Editing a nanobody against a Psychroflexus lipoprotein-sorting protein

The target was an outer membrane lipoprotein-sorting protein from Psychroflexus: MLKTFVFILSIIISHVTYCQDMLIEQIADKKIVRKVFDEEKELKSKQFFDVGELKSSGDKLSVNLQVKIFDEDGKLEEKYFTHYTCKPEKSDVLLNVFPFAQRGDAKYVIEASSYGFKNLYQFKAEEKKLKDLSLKMSVESGMLGFFGSKNKIKLSHRRVNKTASGFDLQSHLTIKVYMMGLNIKTESYQVTEKLNDNKILLSQEFMSEDGSYFLMNY

The starting binder was a nanobody, numbered sequentially along its chain: QVQLQESGGGLVQAGGSLRLSCAASGRVSSIDLMAWFRQTPGKEREFVAAILLGDSSQLYADSVKGRLTISRGNAKNTVSLQMNVLKPDDTAVYYCAAIPLIIPLFRFYWGQGTQVTVSS

The two are predicted to dock like this:
């Protein structure tokens, strides 16, 4: 009786230990910093994301955000409040595609539809190469909703290396933006990510083809 | 910052024409798209037309296709909206927008709006 109970408890604890948080869960209650640099490594913008508590409603998770955007001279350029919603059974997205809705009456709803992209950092410690990921991200309302905006996102050439303090990931990211069927912008990045031993995201670097880049600190 | 100045609104009879203009100033080098929206009281802003500044590709709402034409002005970062065969339903405040396409966040800079009133 007692040995059977201890065995069952060990199985339950092992399941919880192997589950990792989704990205939206990891960023809840955090202050995130984005720094944008030009190709000459000059700071062009510093942005602060104060993420509120995680909320659950039906099949959705959400957080509220306060966003402050500073220019290269350290002058406050914009401050607004918005929210981010995702469905945990669908997928999580990289923070560089993390939606930042405009202030006002508009509401941005992002519904990631990529199959199998549920936990972005779900991999075994010995894995070196990860599968490509593809996402479609639609805006249901707000100003971009009037355009019918769509984003096609591909993360490819994914590699992971175990380090002394966690994991280093490298990948190639392509984002294609469509409005009314027209490809209006394409961005490509070389992406470097650092995770701790518990696969908690610590930092990211996004390098554009022209040498400009931005950094995220969690 | 980007500042937008609209002009050309007013009162016109049904079937008439108006030409709206919008000039962008300030940090304009990052603007990818300029657009017109309109708003009637109690409703959300409605997309009318947009133009990509890079190649002058044009986008139109179905409700205005064939009657309204967006174009580049002669001055840099200036756009116009030619409005023909105007209907009372075209009565609204028309807003110019400038949009740098900063993926994943698109920022909108708005003008103060110009009233268009179409009488029957």
């Amino acid at each position: 009786m007692l040995k059977t109970f201890v065995f069952i408890l060990s199985i339950i604890i092992s399941h919880v230990t192997y589950c990792q948080d989704m990205l939206i869960e990891q960023i809840a209650d955090k202050k995130i910093v984005r720094k944008v640099f030009d190709e000459e490594k000059e700071l062009k913008s510093k942005q602060f994301f104060d993420v509120g508590e995680l909320k659950s409603s039906g099949d959705k998770l959400s957080v509220n955000l306060q966003v402050k955007i500073f220019d290269e001279d350290g002058k406050l350029e914009e401050k607004y409040f918005t929210h981010y919603t995702c469905k945990p059974e669908k997928s999580d997205v990289l923070l560089n595609v993390f939606p930042f809705a405009q202030r006002g009456d508009a509401k941005y709803v992002i519904e990631a539809s990529s199959y199998g992209f549920k936990n972005l950092y779900q991999f075994k410690a010995e894995e070196k190469k990860l599968k490509d990921l593809s996402l479609k991200m639609s805006v249901e309302s707000g100003m971009l909703g009037f355009f019918g905006s769509k984003n096609k996102i591909k993360l490819s050439h994914r590699r992971v290396n175990k380090t002394a303090s966690g994991f280093d990931l490298q990948s190639h990211l392509t984002i294609k933006v469509y409005m009314m069927g027209l490809n209006i912008k394409t961005e490509s990045y070389q992406v470097t990510e650092k995770l701790n031993d518990n696969k908690i995201l610590l930092s990211q670097e996004f390098m554009s083809e022209d040498g400009s880049y931005f950094l995220m600190n969690y | 910052q980007v500042q937008l100045q609209e002009s050309g609104g007013g009162l016109v009879q049904a079937g008439g024409s108006l030409r709206l203009s919008c000039a962008a100033s300030g940090r304009v080098s990052s603007i990818d798209l300029m657009a017109w929206f309109r708003q009637t009281p109690g409703k959300e802003r409605e997309f009318v037309a947009a133009i990509l500044l890079g190649d002058s590709s044009q986008l139109y709402a179905d409700s205005v296709k064939g009657r309204l034409t967006i174009s580049r002005g002669n001055a840099k970062n200036t756009v116009s909206l030619q409005m023909n065969v105007l209907k009372p339903d075209d009565t609204a405040v028309y807003y110019c927008a400038a949009i740098p396409l900063i993926i994943p966040l698109f920022r909108f800079y708005w003008g103060q709006g110009t009233q268009v009133t179409v009488s029957s």

All structures and binding outcomes described here were predicted by computation, not measured.

The first design made the edit Ser57→Phe in CDR2, where serine had only grazed target Leu182. The predicted interface was less stable. The ring settled against Leu182, but binder Leu59 lost its contact there, suggesting competition for one surface. The starting sequence remained the incumbent, the design on which further edits were made.

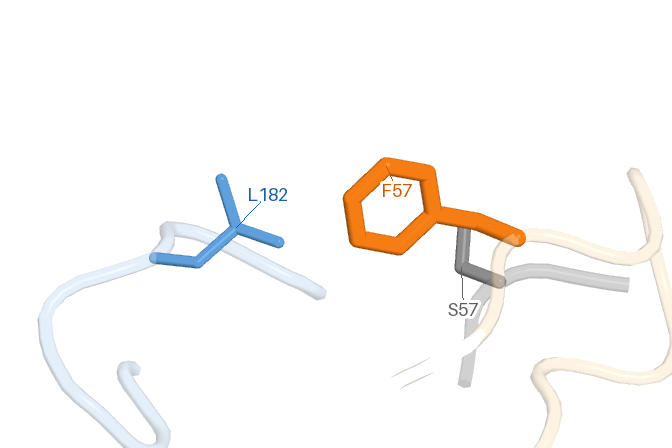
Ser57→Phe beside target Leu182, with the old side chain gray, the new one orange and target residues blue. Throughout, dashed lines are the polar contacts of just the one model drawn; only those that persist from model to model count as bonds in the text.

Next came Ala50→Trp + Leu105→Met. Ala50, in CDR2, had brushed target Phe147, and Leu105, in CDR3, had rested on target Phe100. The outcome was a predicted loss of binding. Tryptophan reached target Met180 and Ile184, methionine moved to target Pro99, and binder Arg107 lost its salt bridge to target Glu77. Neither edit could be blamed alone.

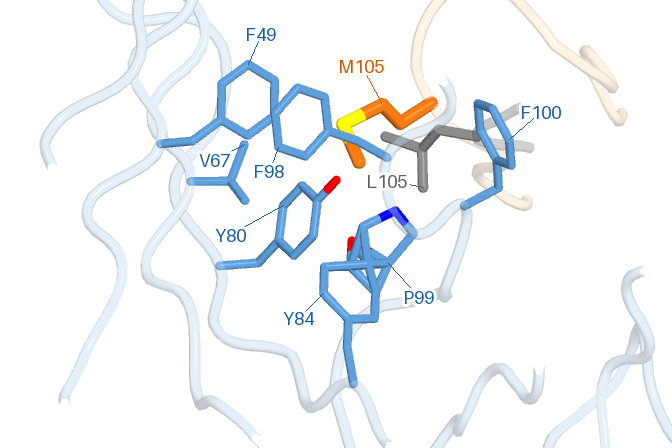
Leu105→Met near target Phe98, Pro99 and Phe100.

In Ile99→Val + Leu101→Tyr, both in CDR3, Ile99 had lacked a steady partner, while Leu101 had lain against target Ile184 and Lys185, with a backbone hydrogen bond to the latter. Predicted binding declined sharply, and no reliable pose emerged. Tyrosine may have been too bulky, though its effect was not isolated.

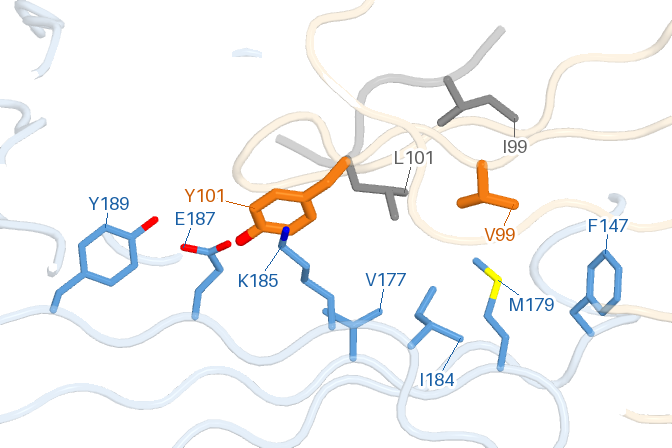
Ile99→Val + Leu101→Tyr near target Phe147, Ile184 and Lys185.

Asp32→Glu lengthened the CDR1 side chain that formed a salt bridge with target Lys185. The modelled interface was far less stable, and the binder could not be placed with confidence. Charge alone was apparently not enough here.

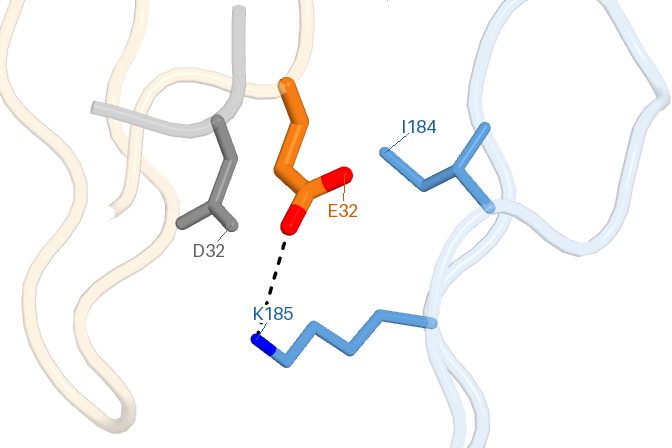
Asp32→Glu beside target Ile184 and Lys185.

Leu59→Gly removed a CDR2 side chain that covered target Met180 and Leu182. The result was a large predicted loss of binding. The pose became uncertain, plausibly because glycine gave up hydrophobic packing and loosened the backbone.

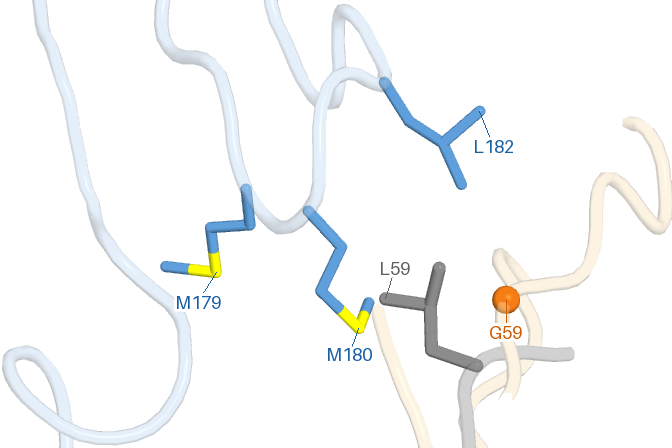
Leu59→Gly beside target Met179, Met180 and Leu182.

Asp32→Ile + Leu105→Ser replaced the partners of target Lys185 and Phe100, respectively. Computed binding fell steeply, leaving no dependable pose. Removing either the charge or the nonpolar contact could have been responsible.

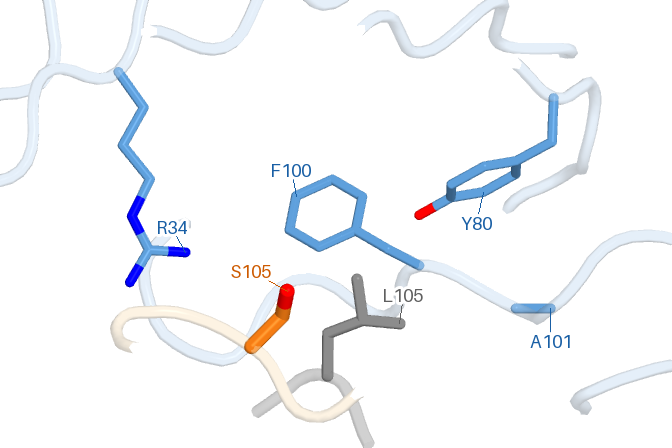
Leu105→Ser, laid onto the earlier design's pose, near target Phe100 and Ala101.

Arg27→Leu changed a CDR1 residue that just reached target Glu72. The predicted interface was about as stable as before, and the incumbent stayed. Leucine found no steady partner, and binder Arg107 lost its bridge to target Glu77, suggesting that neither original contact mattered much.

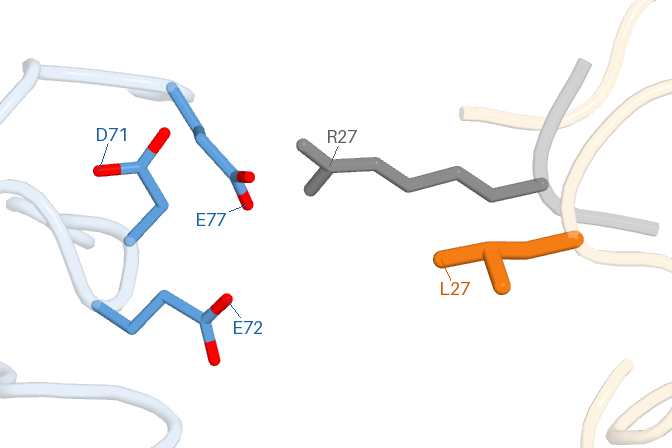
Arg27→Leu near target Asp71, Glu72 and Glu77.

Ala50→Met + Leu105→Asn altered the light contact with target Phe147 and the packing against target Phe100. A loss of binding was predicted. With no trustworthy pose, the contacts offered no explanation.

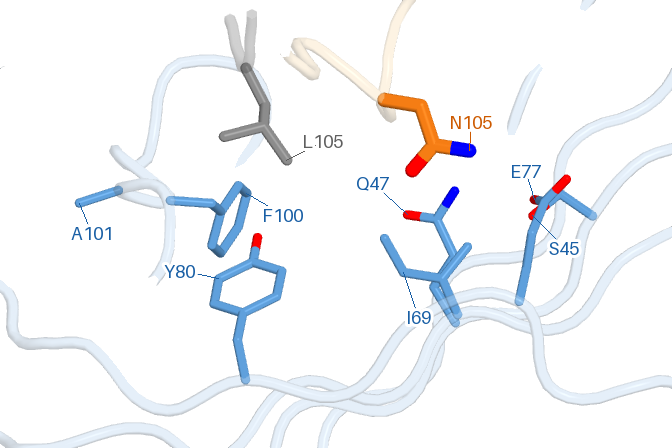
Leu105→Asn, laid onto the earlier design's pose, near target Tyr80, Phe100 and Ala101.

Leu101→Ile moved the branch point of the side chain lying on target Ile184 and Lys185. Predicted binding improved, and this design became the incumbent. Isoleucine kept both contacts and the backbone hydrogen bond, but the pose shifted. Binder Pro104 traded target Asn96 for Met137, while binder Leu105 and Phe106 gained target Tyr108 and Ser149, respectively. Branching nearer the backbone may have seated CDR3 more favorably.

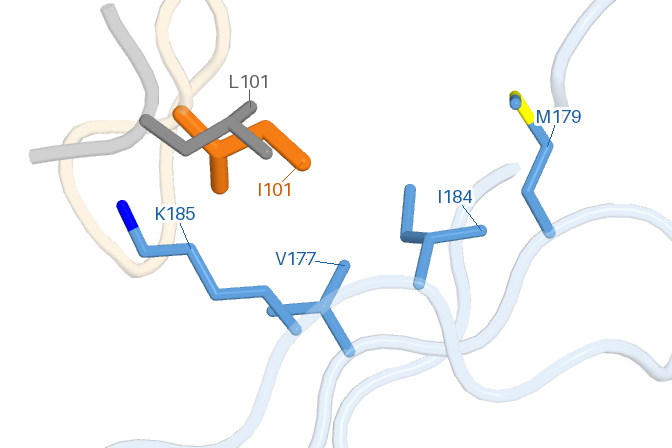
Leu101→Ile among target Val177, Met179, Ile184 and Lys185.

Pro104→Gly removed the ring that now touched target Met137. The modelled interface was more stable, and the edit was carried forward. In another shift of pose, Gly104 made backbone hydrogen bonds to target Asn151 and Glu187. Binder Ile103 also bonded to Glu187 and reached target Phe214, although some packing was lost elsewhere. Glycine's flexibility and its amide hydrogen, which proline lacks, probably allowed this arrangement.

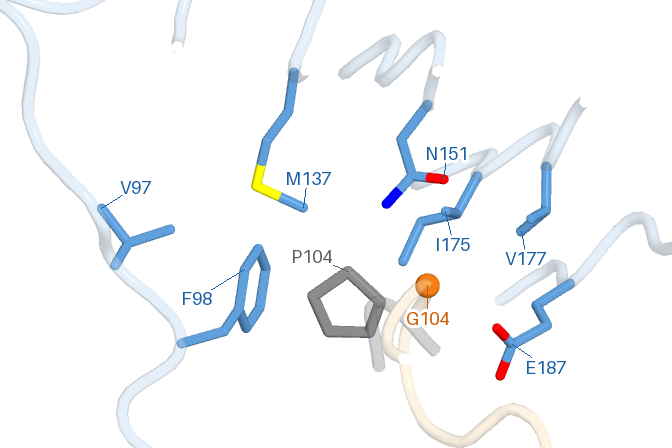
Pro104→Gly near target Met137, Asn151 and Glu187.

Asp32→Glu was tried on the new incumbent, where aspartate still paired with target Lys185. Predicted binding declined. Glutamate kept both the salt bridge and the packing, so the contacts did not explain the preference for the shorter acid.

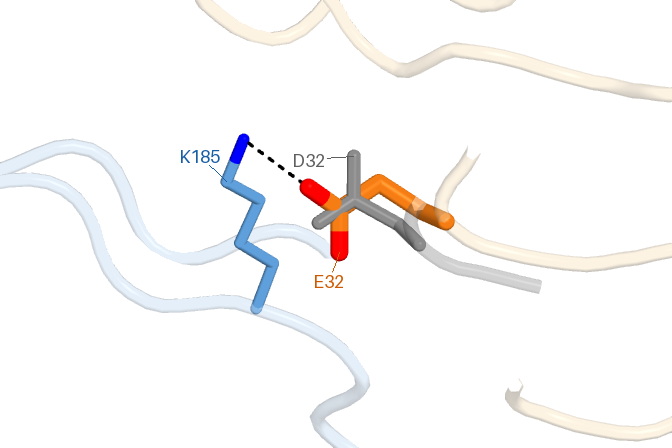
Asp32→Glu beside target Lys185.

Leu52→Phe enlarged a CDR2 residue resting on target Ile184. The computed outcome was weaker binding. The ring added target Met179, but binder Phe106 lost Ile184, suggesting that one ring had crowded the other.

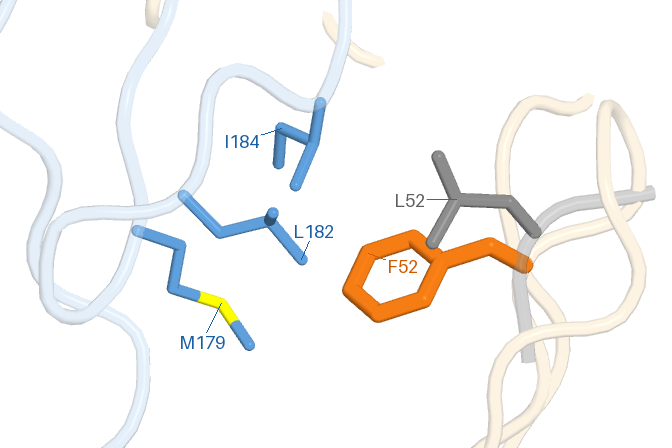
Leu52→Phe beside target Met179, Leu182 and Ile184.

Phe106→Arg replaced a CDR3 residue that nestled among target Ser149, Val177, Met179 and Ile184 and made a backbone hydrogen bond to target Gln102. The predicted interface was much less stable. Arginine only skimmed Val177, the pose shifted, and binder Ile103 lost its bond to target Glu187. A charge probably suited this largely nonpolar patch poorly.

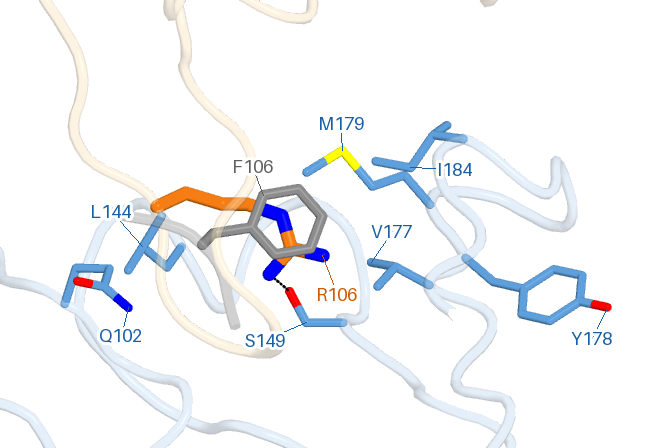
Phe106→Arg among target Ser149, Val177, Met179 and Ile184.

Leu105→Asn, now on its own, put an amide where leucine had touched target Phe100 and Tyr108. The outcome was a large loss of predicted binding. Asparagine hydrogen-bonded to the target backbone at Phe100 and Gln102, but binder Ile103 and Gly104 both lost their bonds to target Glu187. Satisfying the polar side chain may have drawn the loop away from better interactions.

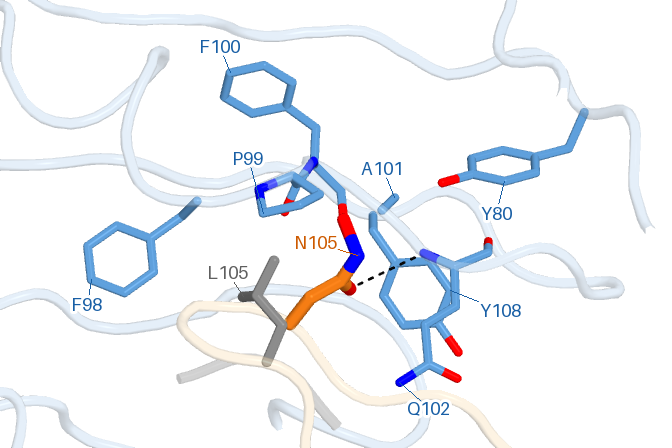
Leu105→Asn near target Phe100, Ala101, Gln102 and Tyr108.

Leu59→Arg + Phe106→Tyr changed the leucine on target Met179 and Met180 and the ring beside target Val177 and Ile184. Modelled binding declined greatly. Arginine retained only Met180, tyrosine hydrogen-bonded to target Asn151, and the shifted pose lacked the backbone bonds to target Glu187. Reduced packing, a hydroxyl redirecting the loop, or both could have been the cause.

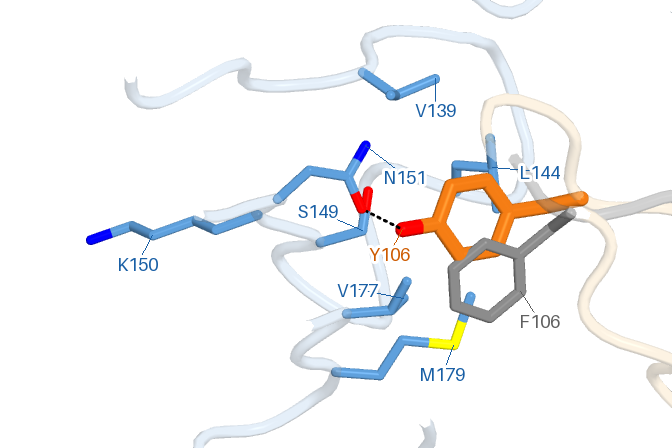
Phe106→Tyr near target Leu144, Asn151, Val177 and Met179.

Gly104→Phe added a large side chain where the backbone bonded to target Asn151 and Glu187. The interface was predicted to be less stable. The ring packed widely, including against target Val97, Phe98, Met137 and Ile175, but the glycine's hydrogen bonds vanished, as did that of binder Ile103. Close backbone approach seemed to be worth more than extra packing.

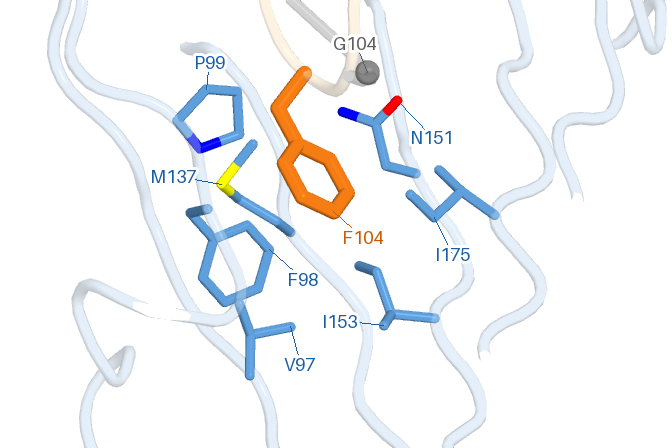
Gly104→Phe among target Val97, Phe98, Met137, Asn151 and Ile175.

Ile102→Phe + Ile103→Met changed adjacent CDR3 residues. Ile102 had scarcely met target Phe100 and Glu187, whereas Ile103 had sat among target Phe98, Phe100, Ile175 and Phe214. The outcome was a predicted gain in binding, and the design became the incumbent. Phe102 lay against target Arg34, Gln102 and Phe214. Met103 exchanged target Phe100 for Tyr189 and Phe206 while keeping the backbone bond to Glu187. Together, the edits probably filled this aromatic region better without disturbing the loop.

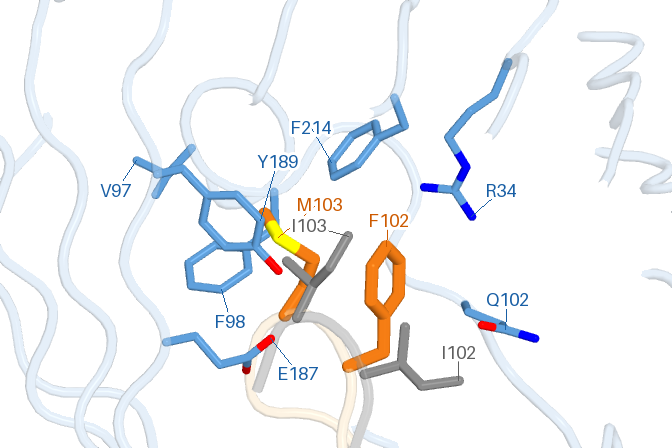
Ile102→Phe + Ile103→Met near target Arg34, Phe98, Tyr189 and Phe214.

In Leu52→Phe + Leu105→His, the first leucine had touched target Ile184 and the second, by now, target Ala101 and Val139. Predicted binding declined. Phe52 again added target Met179, histidine moved to target Phe100, and binder Leu59 lost target Leu182. Since Leu52→Phe had been unfavorable alone, histidine's share was unclear.

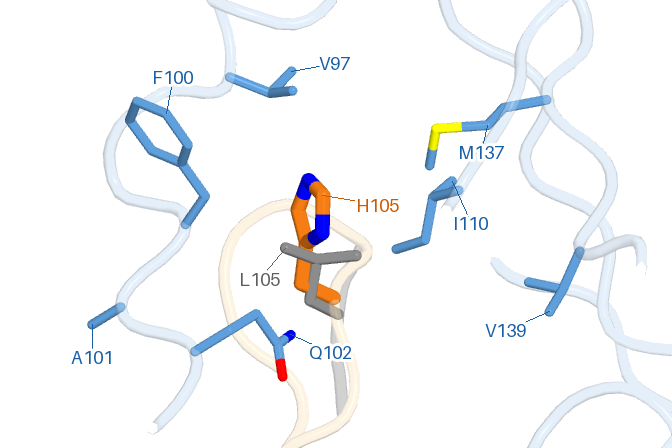
Leu105→His near target Phe100, Ala101 and Val139.

The best design overall carried Leu101→Ile + Ile102→Phe + Ile103→Met + Pro104→Gly. It had a confidently modelled interface and was predicted to bind far better than the starting nanobody.

Its sequence was: QVQLQESGGGLVQAGGSLRLSCAASGRVSSIDLMAWFRQTPGKEREFVAAILLGDSSQLYADSVKGRLTISRGNAKNTVSLQMNVLKPDDTAVYYCAAIPIFMGLFRFYWGQGTQVTVSS

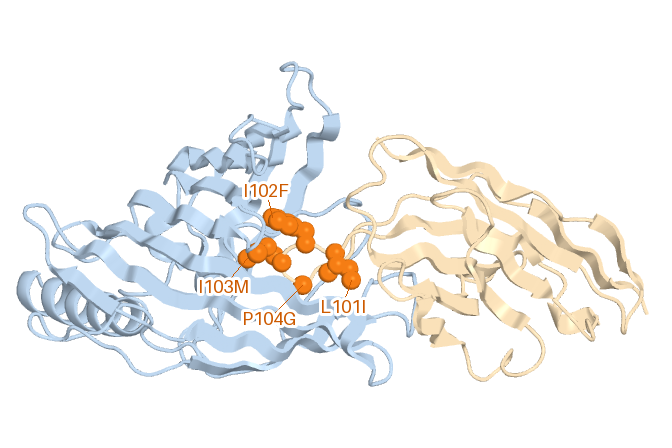
The final complex, with the target pale blue, the binder pale orange and side chains that differ from the start as orange spheres.

Against this target, the predictions favored a largely hydrophobic CDR3 held by backbone hydrogen bonds. Binder position 101 suited isoleucine against target Ile184 and Lys185. Positions 102 and 103 suited phenylalanine and methionine, tested only together, around target Phe214. Position 104 did best as glycine, bonding to target Asn151 and Glu187, while 105 favored leucine and 106 favored phenylalanine against target Val177 and Ile184.

Around that loop, the favored binder kept Asp32 paired with target Lys185, and Leu52 and Leu59 on the nonpolar side chains from target Met179 to Ile184. Binder Phe37, Phe47, Phe108 and Trp110 covered the patch around target Leu144 and Phe147, and binder Arg107 paired with target Glu78, though none of these was varied. The predictions argued against aromatic bulk at binder positions 52, 57 and 104, a longer acid at 32, glycine at 59, asparagine at 105 and arginine at 106. Once the backbone bonds to target Glu187 had formed, every design that gave one up fared worse, whatever contacts it gained.